Recognition of a Microvirga BON domain-containing protein by an antibody Fv

Target, a BON domain-containing protein from Microvirga: MPDLHVLTSNQQPMDQDNNIVLTEVVRPGRGMEYTVTVSIDGTAIAVSGPFLTLDDAVDQANDQAKHYALDPIYFRREQA

Starting antibody Fv: VH: QVQLKESGPGLVAPSQSLSITCTVSGFSITYSAMSWIRQPPGKGLEWLGVIRFLDQTNYNSAFLSRLSISKDNSKSQVFLKMNSLQTDDTAIYYCVREKSSGLDVWGAGTTVTVSS VL: DVLMTQTPLSLPVSLGDQASISCRSSQSLVASNGDSILEWYLQKPGQSPQLLIYKASNRASGVPDRFSGSGSGTDFTLKINRVEAEDLGLYYCFQPLYVPQTFGGGTKLEIK

In silico complex, binder last:
Amino acid sequence: MPDLHVLTSNQQPMDQDNNIVLTEVVRPGRGMEYTVTVSIDGTAIAVSGPFLTLDDAVDQANDQAKHYALDPIYFRREQA
Amino acid sequence: QVQLKESGPGLVAPSQSLSITCTVSGFSITYSAMSWIRQPPGKGLEWLGVIRFLDQTNYNSAFLSRLSISKDNSKSQVFLKMNSLQTDDTAIYYCVREKSSGLDVWGAGTTVTVSS
Amino acid sequence: DVLMTQTPLSLPVSLGDQASISCRSSQSLVASNGDSILEWYLQKPGQSPQLLIYKASNRASGVPDRFSGSGSGTDFTLKINRVEAEDLGLYYCFQPLYVPQTFGGGTKLEIK
């Protein structure tokens, strides 16, 4: 399993145009949802999910990071 | 081979605290959602709570402040602590892995009896 | 809390019969992507529960195709096409979408 690079609220990926970001969405009264967004040349080219658990999202992100040669995989927590 | 193994005290007196350890083998718990579920004798299943990445937790509000879930990723262990036990806390306590495809791995459970 | 109501409480069958178990939720179990987040579990005597169905209709790995799940929103059904002896036990529906996550009260599948 790759190590996730955790982004705080003010941080951006090092390469802002080419990255892969796992987003945790926190919803009141519900559990967590996770999405994987691949951006190439500043454009989101793939959005996967939502996943109900982070490890499923990490599996998807790892496959996509390998395919697009993206490193690291970023993790961000967002409010819905 | 994926395994979850609960270890608890067996018999506990009323008003005391319960501590159960789930020892995990066959996968890393760092990114996993790990849940605690109990089953009182002759009754149904009751969800207690879940711990996730970076120790994020959700608890069943029926247990309010007396329930705590923690983990140690490097030891592959998940912990349940419950304070102020009463006789109706007698149950089998299960450690469970949650995935988007369901609760796919269950421990065998550990029986906790609360009795004077 | 989301109330999960199972019917019947007890379901006596003969081997080879079709069995049908109902689960109703007090709130919609539809996630943001349109999936119905409802699971079914079997607990055989003396064993831990085992996953049968997730997302209302997907069979878990190793689950025979005589098991099928259907329904959406608030009404869900588990069907067993031809009941075998190893299918006997307690069936639970479960929703992991809302906190607290909640189980139905259970349905005992037993021989007439």

The site on the target had three parts. Met1, Leu4, Val6, Leu54 and Phe75 formed a nonpolar patch. The loop from Pro50 to Thr53 led into a helix bearing the acidic Asp55 and Asp56, and a second loop, Gly29 to Met32, ran into a strand at Glu33. The heavy chain faced the patch and the helix, while the light chain lay against the two loops.

All structures and statements about binding here come from computed interfaces, and none has been tested by experiment. Residues are numbered sequentially along each chain. Each mutant was compared with the parent sequence, meaning the best design up to that point.

1. The light-chain S32Y mutant ranked lower than the starting design. In CDR-L1, the serine had made a hydrogen bond to target Glu33, whereas the tyrosine rested against Glu33 and Pro50 without that bond. The added packing apparently did not repay the loss of a well-placed hydroxyl, and the serine was retained.

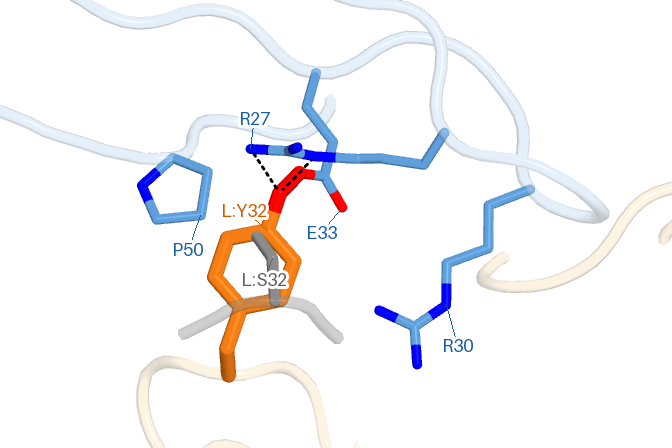
Light-chain S32Y, with the old side chain in gray, the new one in orange and target Arg27, Arg30, Glu33 and Pro50 in blue. Only one of the repeated predictions is pictured each time, with dashes for its possible hydrogen bonds; the description keeps to bonds found in a majority of the models.

2. Heavy-chain K99Y and light-chain N33W together were predicted to improve binding. In CDR-H3, the lysine's salt bridges to target Asp55 and Asp56 gave way to a tyrosine lying against Asp55. In CDR-L1, the asparagine had touched only target Pro50, while the broad indole of tryptophan covered Glu33, Pro50 and Leu52. Heavy-chain Gln56 also gained contact with target Arg77. This comparison alone could not divide the credit, and both mutations entered the parent sequence.

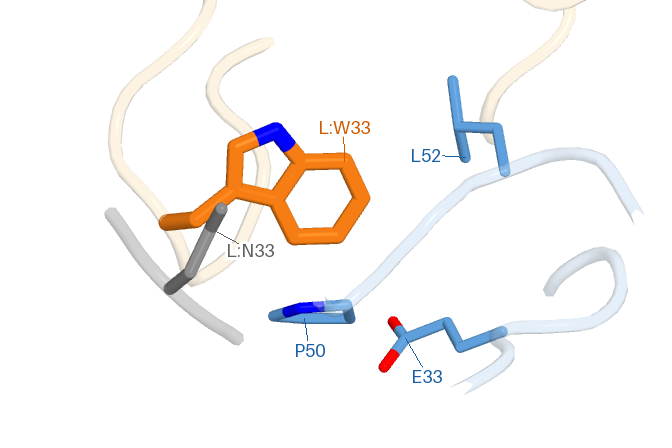
Light-chain N33W beside target Glu33, Pro50 and Leu52.

3. Light-chain W33H had a strongly negative predicted effect. The complex could no longer be modelled with confidence, so no contacts could be assigned to the histidine. Its smaller, more polar ring was plausibly a poor substitute for the indole over target Pro50 and Leu52.

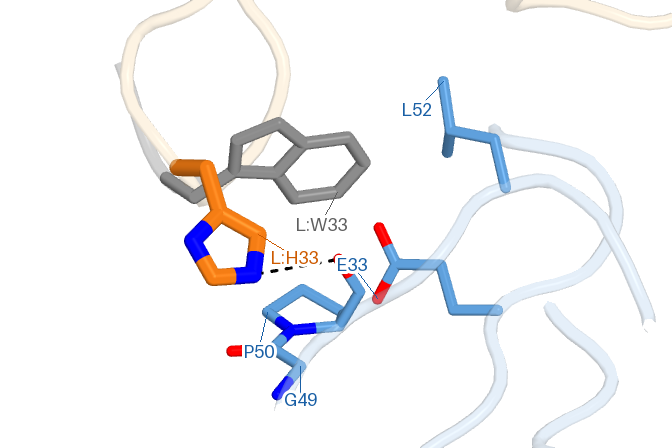
Light-chain W33H with target Glu33, Gly49, Pro50 and Leu52.

4. The heavy-chain R52E mutant ranked far lower. The arginine, in CDR-H2, had lain against target Met32, and with glutamate no reliable binding arrangement emerged. A shorter side chain and an added negative charge facing a fairly acidic site may both have contributed.

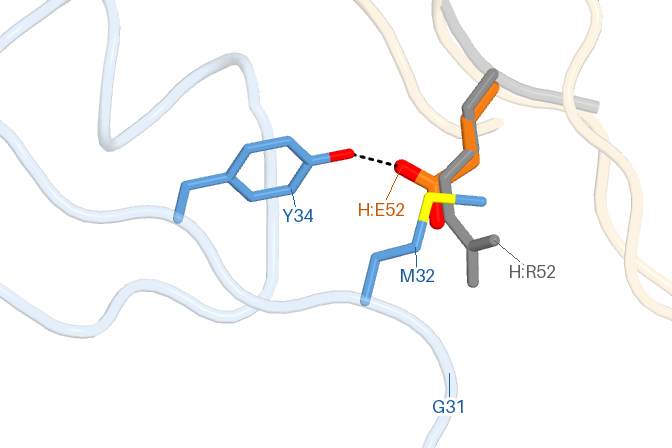
Heavy-chain R52E near target Gly31, Met32 and Tyr34.

5. Combining heavy-chain R52H with light-chain S32K was predicted to impair binding severely. The arginine that met target Met32 was again removed, along with a serine that, in this parent sequence, only grazed target Arg30, Glu33 and Pro50. The antibody's placement became uncertain. The result was consistent with a need for heavy-chain Arg52, although the lysine's share could not be separated.

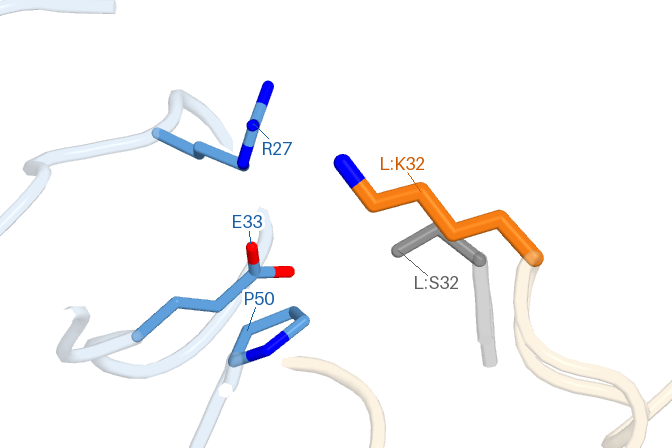
Light-chain S32K, with the mutant superimposed on the earlier design's pose, beside target Arg27, Glu33 and Pro50.

6. Heavy-chain S32H underperformed in silico. This CDR-H1 serine had hydrogen-bonded to target Asp55, but the histidine found no lasting partner, perhaps because its ring could not adopt the geometry of the short hydroxyl. Farther away, light-chain Tyr98 lost its hydrogen bond to target Arg30, and light-chain Val99 gained packing against target Gly29.

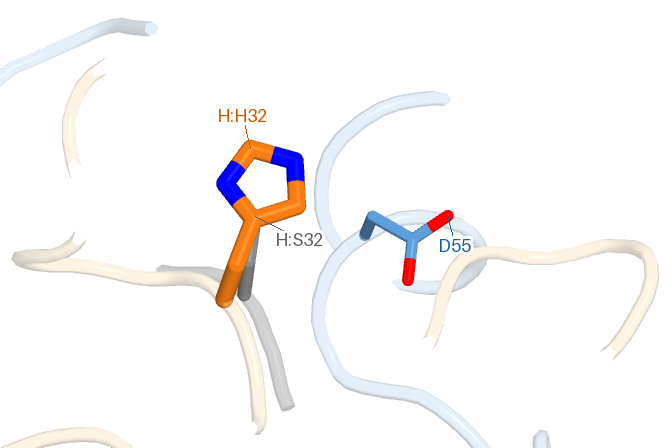
Heavy-chain S32H and target Asp55.

7. Light-chain Y98E left the ranking essentially unchanged. The CDR-L3 tyrosine had both leaned on target Arg30 and hydrogen-bonded to it. Glutamate merely brushed Gly29 and Arg30, forming no salt bridge despite its complementary charge. A new bond from the backbone of heavy-chain Ser100 to target Asp55 may have compensated, or the tyrosine's contacts may have mattered little. The mutation was not carried forward.

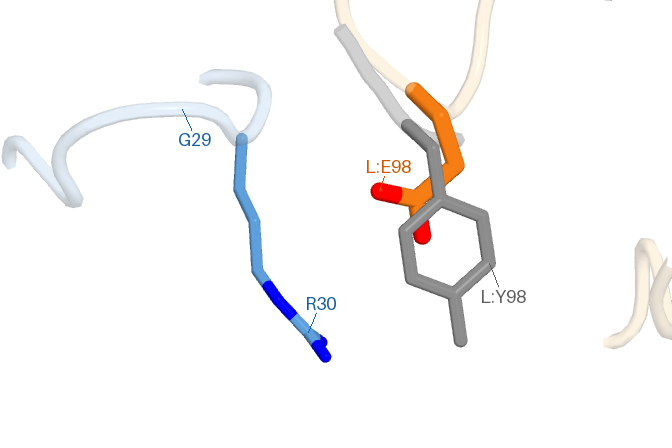
Light-chain Y98E next to target Gly29 and Arg30.

8. The heavy-chain Y99K mutant outperformed the parent sequence in silico and replaced it. Where tyrosine had simply touched target Asp55, lysine restored the salt bridges to Asp55 and Asp56, a natural match for this acidic helix. Heavy-chain Tyr31 also regained its backbone bond to target Asp55 and its packing against Asp55 and Val58. Only light-chain N33W now distinguished the design from the start, so the gain in mutant 2 could be traced to the tryptophan.

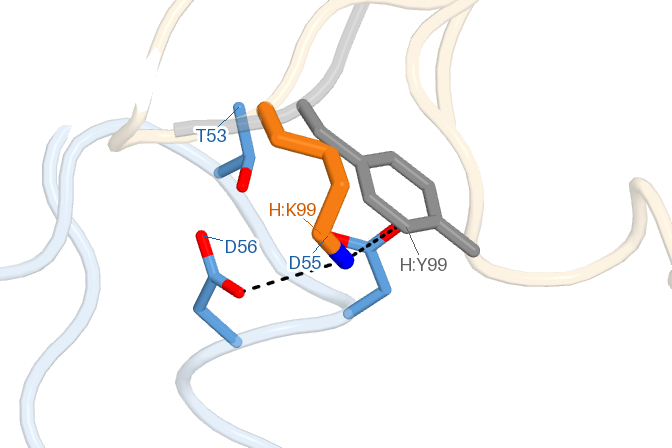
Heavy-chain Y99K with target Thr53, Asp55 and Asp56.

9. Heavy-chain S100L ranked far lower. Through its hydroxyl and backbone, this CDR-H3 serine had formed a network of hydrogen bonds with target Leu52, Thr53 and Asp56. Leucine offered only packing, against Arg30, Leu52 and Thr53, and the antibody shifted on the target. CDR-H2 picked up contacts with target Val26, Gly29 and Arg77, while heavy-chain Tyr31 lost its hold on target Leu4 and its backbone bond to Asp55. The polar network had probably helped to keep the whole interface in register.

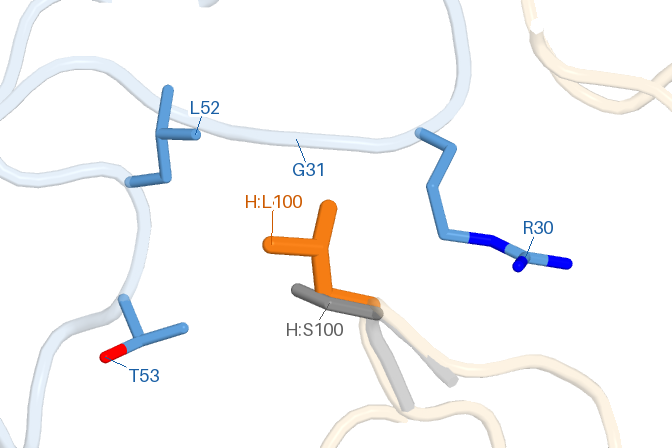
Heavy-chain S100L, with the old binder superimposed on the new pose, beside target Arg30, Gly31, Leu52 and Thr53.

10. The predicted effect of light-chain W33N together with light-chain S36N was strongly negative. Asparagine at position 33 kept contact with target Pro50 but gave up Glu33 and Leu52, while position 36, also in CDR-L1, had no stable contact before or after. Hydrogen bonds from heavy-chain Ser100 to target Thr53 and from light-chain Ser32 to target Glu33 disappeared too. Loss of the indole was the likelier cause, though S36N was never tested alone.

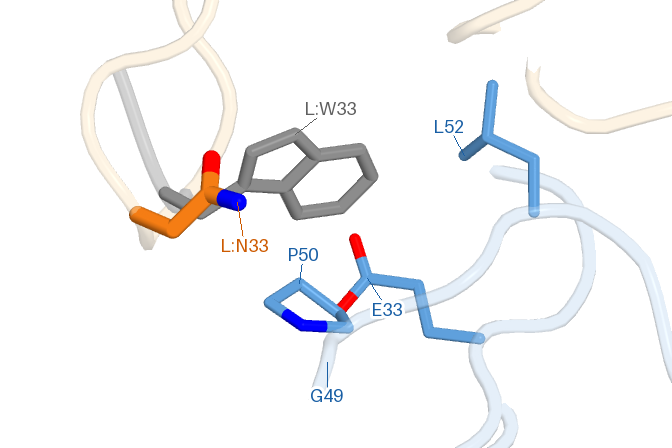
Light-chain W33N alongside target Glu33, Gly49, Pro50 and Leu52.

11. Light-chain S32Q was predicted to impair binding. The longer glutamine hydrogen-bonded to target Arg27 in place of Glu33, and heavy-chain Ser100 lost a bond to target Thr53. As with tyrosine at this position, a new contact seemed not to make up for the fit of the small serine.

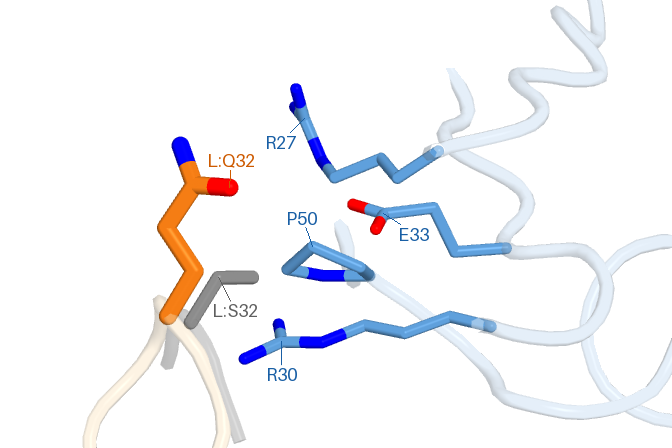
Light-chain S32Q among target Arg27, Arg30, Glu33 and Pro50.

12. The mutant carrying heavy-chain Y31N and light-chain V30Q underperformed by a wide margin in silico. The CDR-H1 tyrosine had nestled among target Met1, Leu4, Leu54, Asp55 and Val58, with its hydroxyl bonded to the backbone of Pro2 and Leu4. Asparagine reached only Met1 and Leu54. In CDR-L1, the valine had scarcely met target Arg30, and glutamine made no persistent contact. Losses spread to heavy-chain Glu98 and Lys99 and light-chain Ser32, which gave up their interactions with target Thr53, Asp56 and Glu33, respectively.

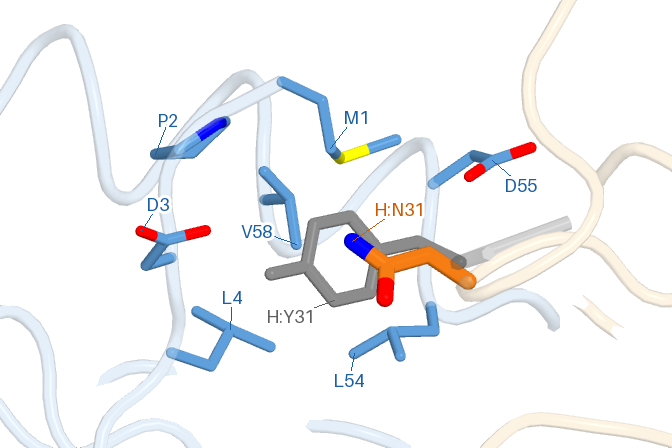
Heavy-chain Y31N with target Met1 to Leu4, Leu54, Asp55 and Val58.

13. Heavy-chain Y31V, made alone, ranked lower. Valine touched only target Leu54 and kept none of the tyrosine's hydrogen bonds, and light-chain Ser32 again lost its bond to target Glu33. Nonpolar character was evidently not enough, as the patch appeared to favor a long aromatic side chain with a polar tip.

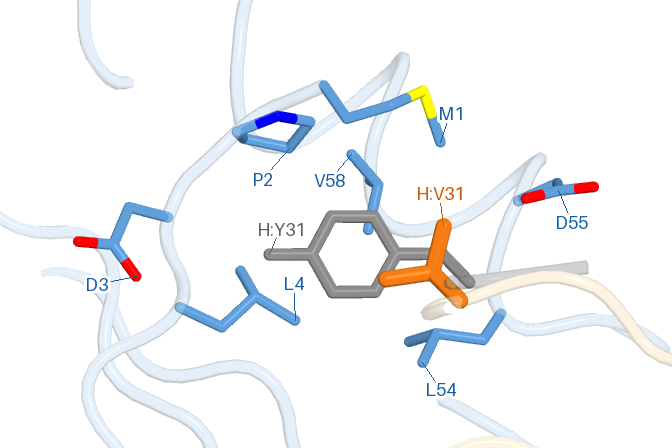
Heavy-chain Y31V facing target Met1 to Leu4, Leu54, Asp55 and Val58.

14. Heavy-chain S28Y paired with light-chain V99A had a negative predicted effect. The CDR-H1 position only skimmed target Met1 with either side chain. In CDR-L3, alanine preserved the backbone bond to target Gly29 but lost the valine's packing against Arg30, and light-chain Leu97 lost its packing there as well. Thinner cover of that arginine was a reasonable explanation, although neither mutation was isolated.

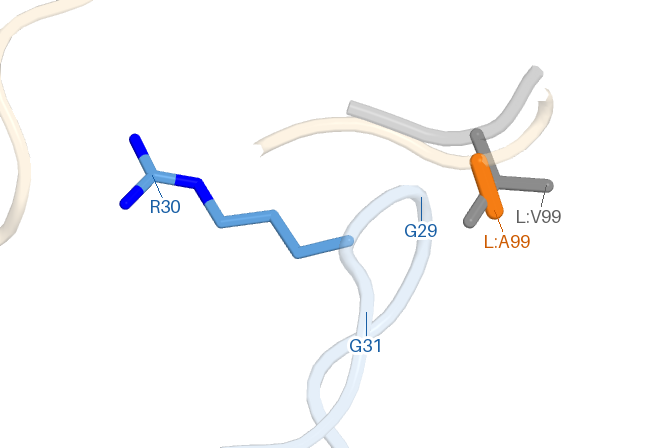
Light-chain V99A beside target Gly29, Arg30 and Gly31.

15. Heavy-chain S100D was predicted to improve binding and was kept. Aspartate maintained the serine's hydrogen bonds to target Leu52 and Thr53 and the bond from its own backbone to Asp56, and it added packing against Phe51, Leu52 and Asp56. The side-chain bond to Asp56 gave way to a close approach of like charges, and heavy-chain Tyr31 no longer pressed against target Asp55. Carboxylates are good acceptors for backbone amides near the start of a helix, which, with the added packing, may have outweighed the repulsion.

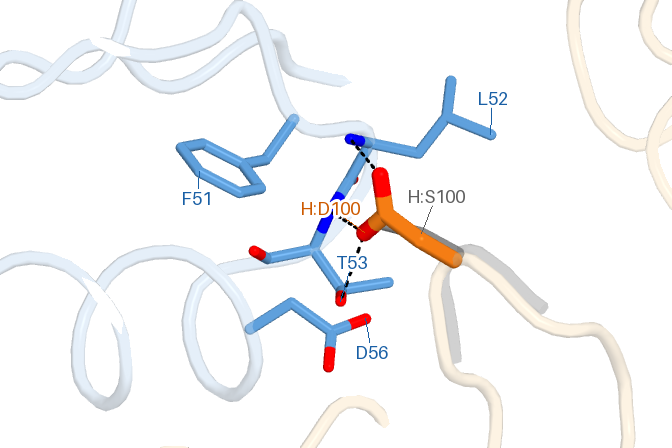
Heavy-chain S100D with target Phe51, Leu52, Thr53 and Asp56.

Mutant 15 was the best design overall. It differed from the start by light-chain N33W and heavy-chain S100D, ranked far higher, and had a confidently predicted interface.

Final antibody Fv: VH: QVQLKESGPGLVAPSQSLSITCTVSGFSITYSAMSWIRQPPGKGLEWLGVIRFLDQTNYNSAFLSRLSISKDNSKSQVFLKMNSLQTDDTAIYYCVREKDSGLDVWGAGTTVTVSS VL: DVLMTQTPLSLPVSLGDQASISCRSSQSLVASWGDSILEWYLQKPGQSPQLLIYKASNRASGVPDRFSGSGSGTDFTLKINRVEAEDLGLYYCFQPLYVPQTFGGGTKLEIK

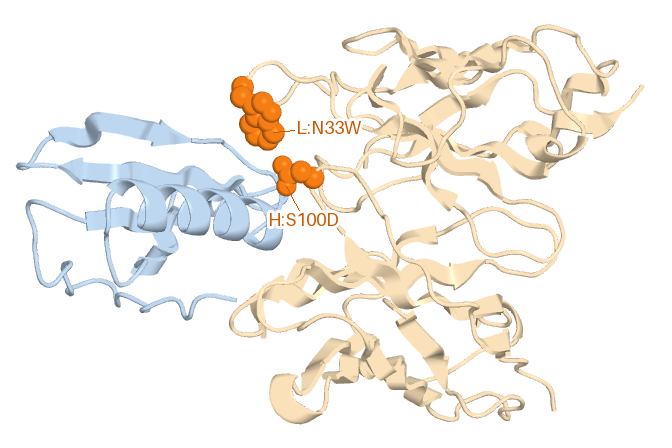
The final complex, with the target in pale blue, the antibody in pale orange and the side chains changed by light-chain N33W and heavy-chain S100D as orange spheres.

Taken together, the predictions favored two large aromatic side chains: heavy-chain Tyr31 on the target's nonpolar patch, and light-chain Trp33 across target Glu33, Pro50 and Leu52. In CDR-H3 they favored a positive charge at heavy-chain position 99, opposite target Asp55 and Asp56, and a compact hydrogen-bonding residue at position 100, with aspartate ahead of serine. They also supported keeping heavy-chain Arg52 against target Met32, serine at position 32 of both antibody chains and, less certainly, light-chain Val99 against target Arg30, while light-chain position 98 tolerated glutamate. The changes to avoid, by these predictions, were shrinking either aromatic anchor, enlarging either Ser32, replacing heavy-chain Arg52 or Lys99, and placing a bulky nonpolar side chain at heavy-chain position 100.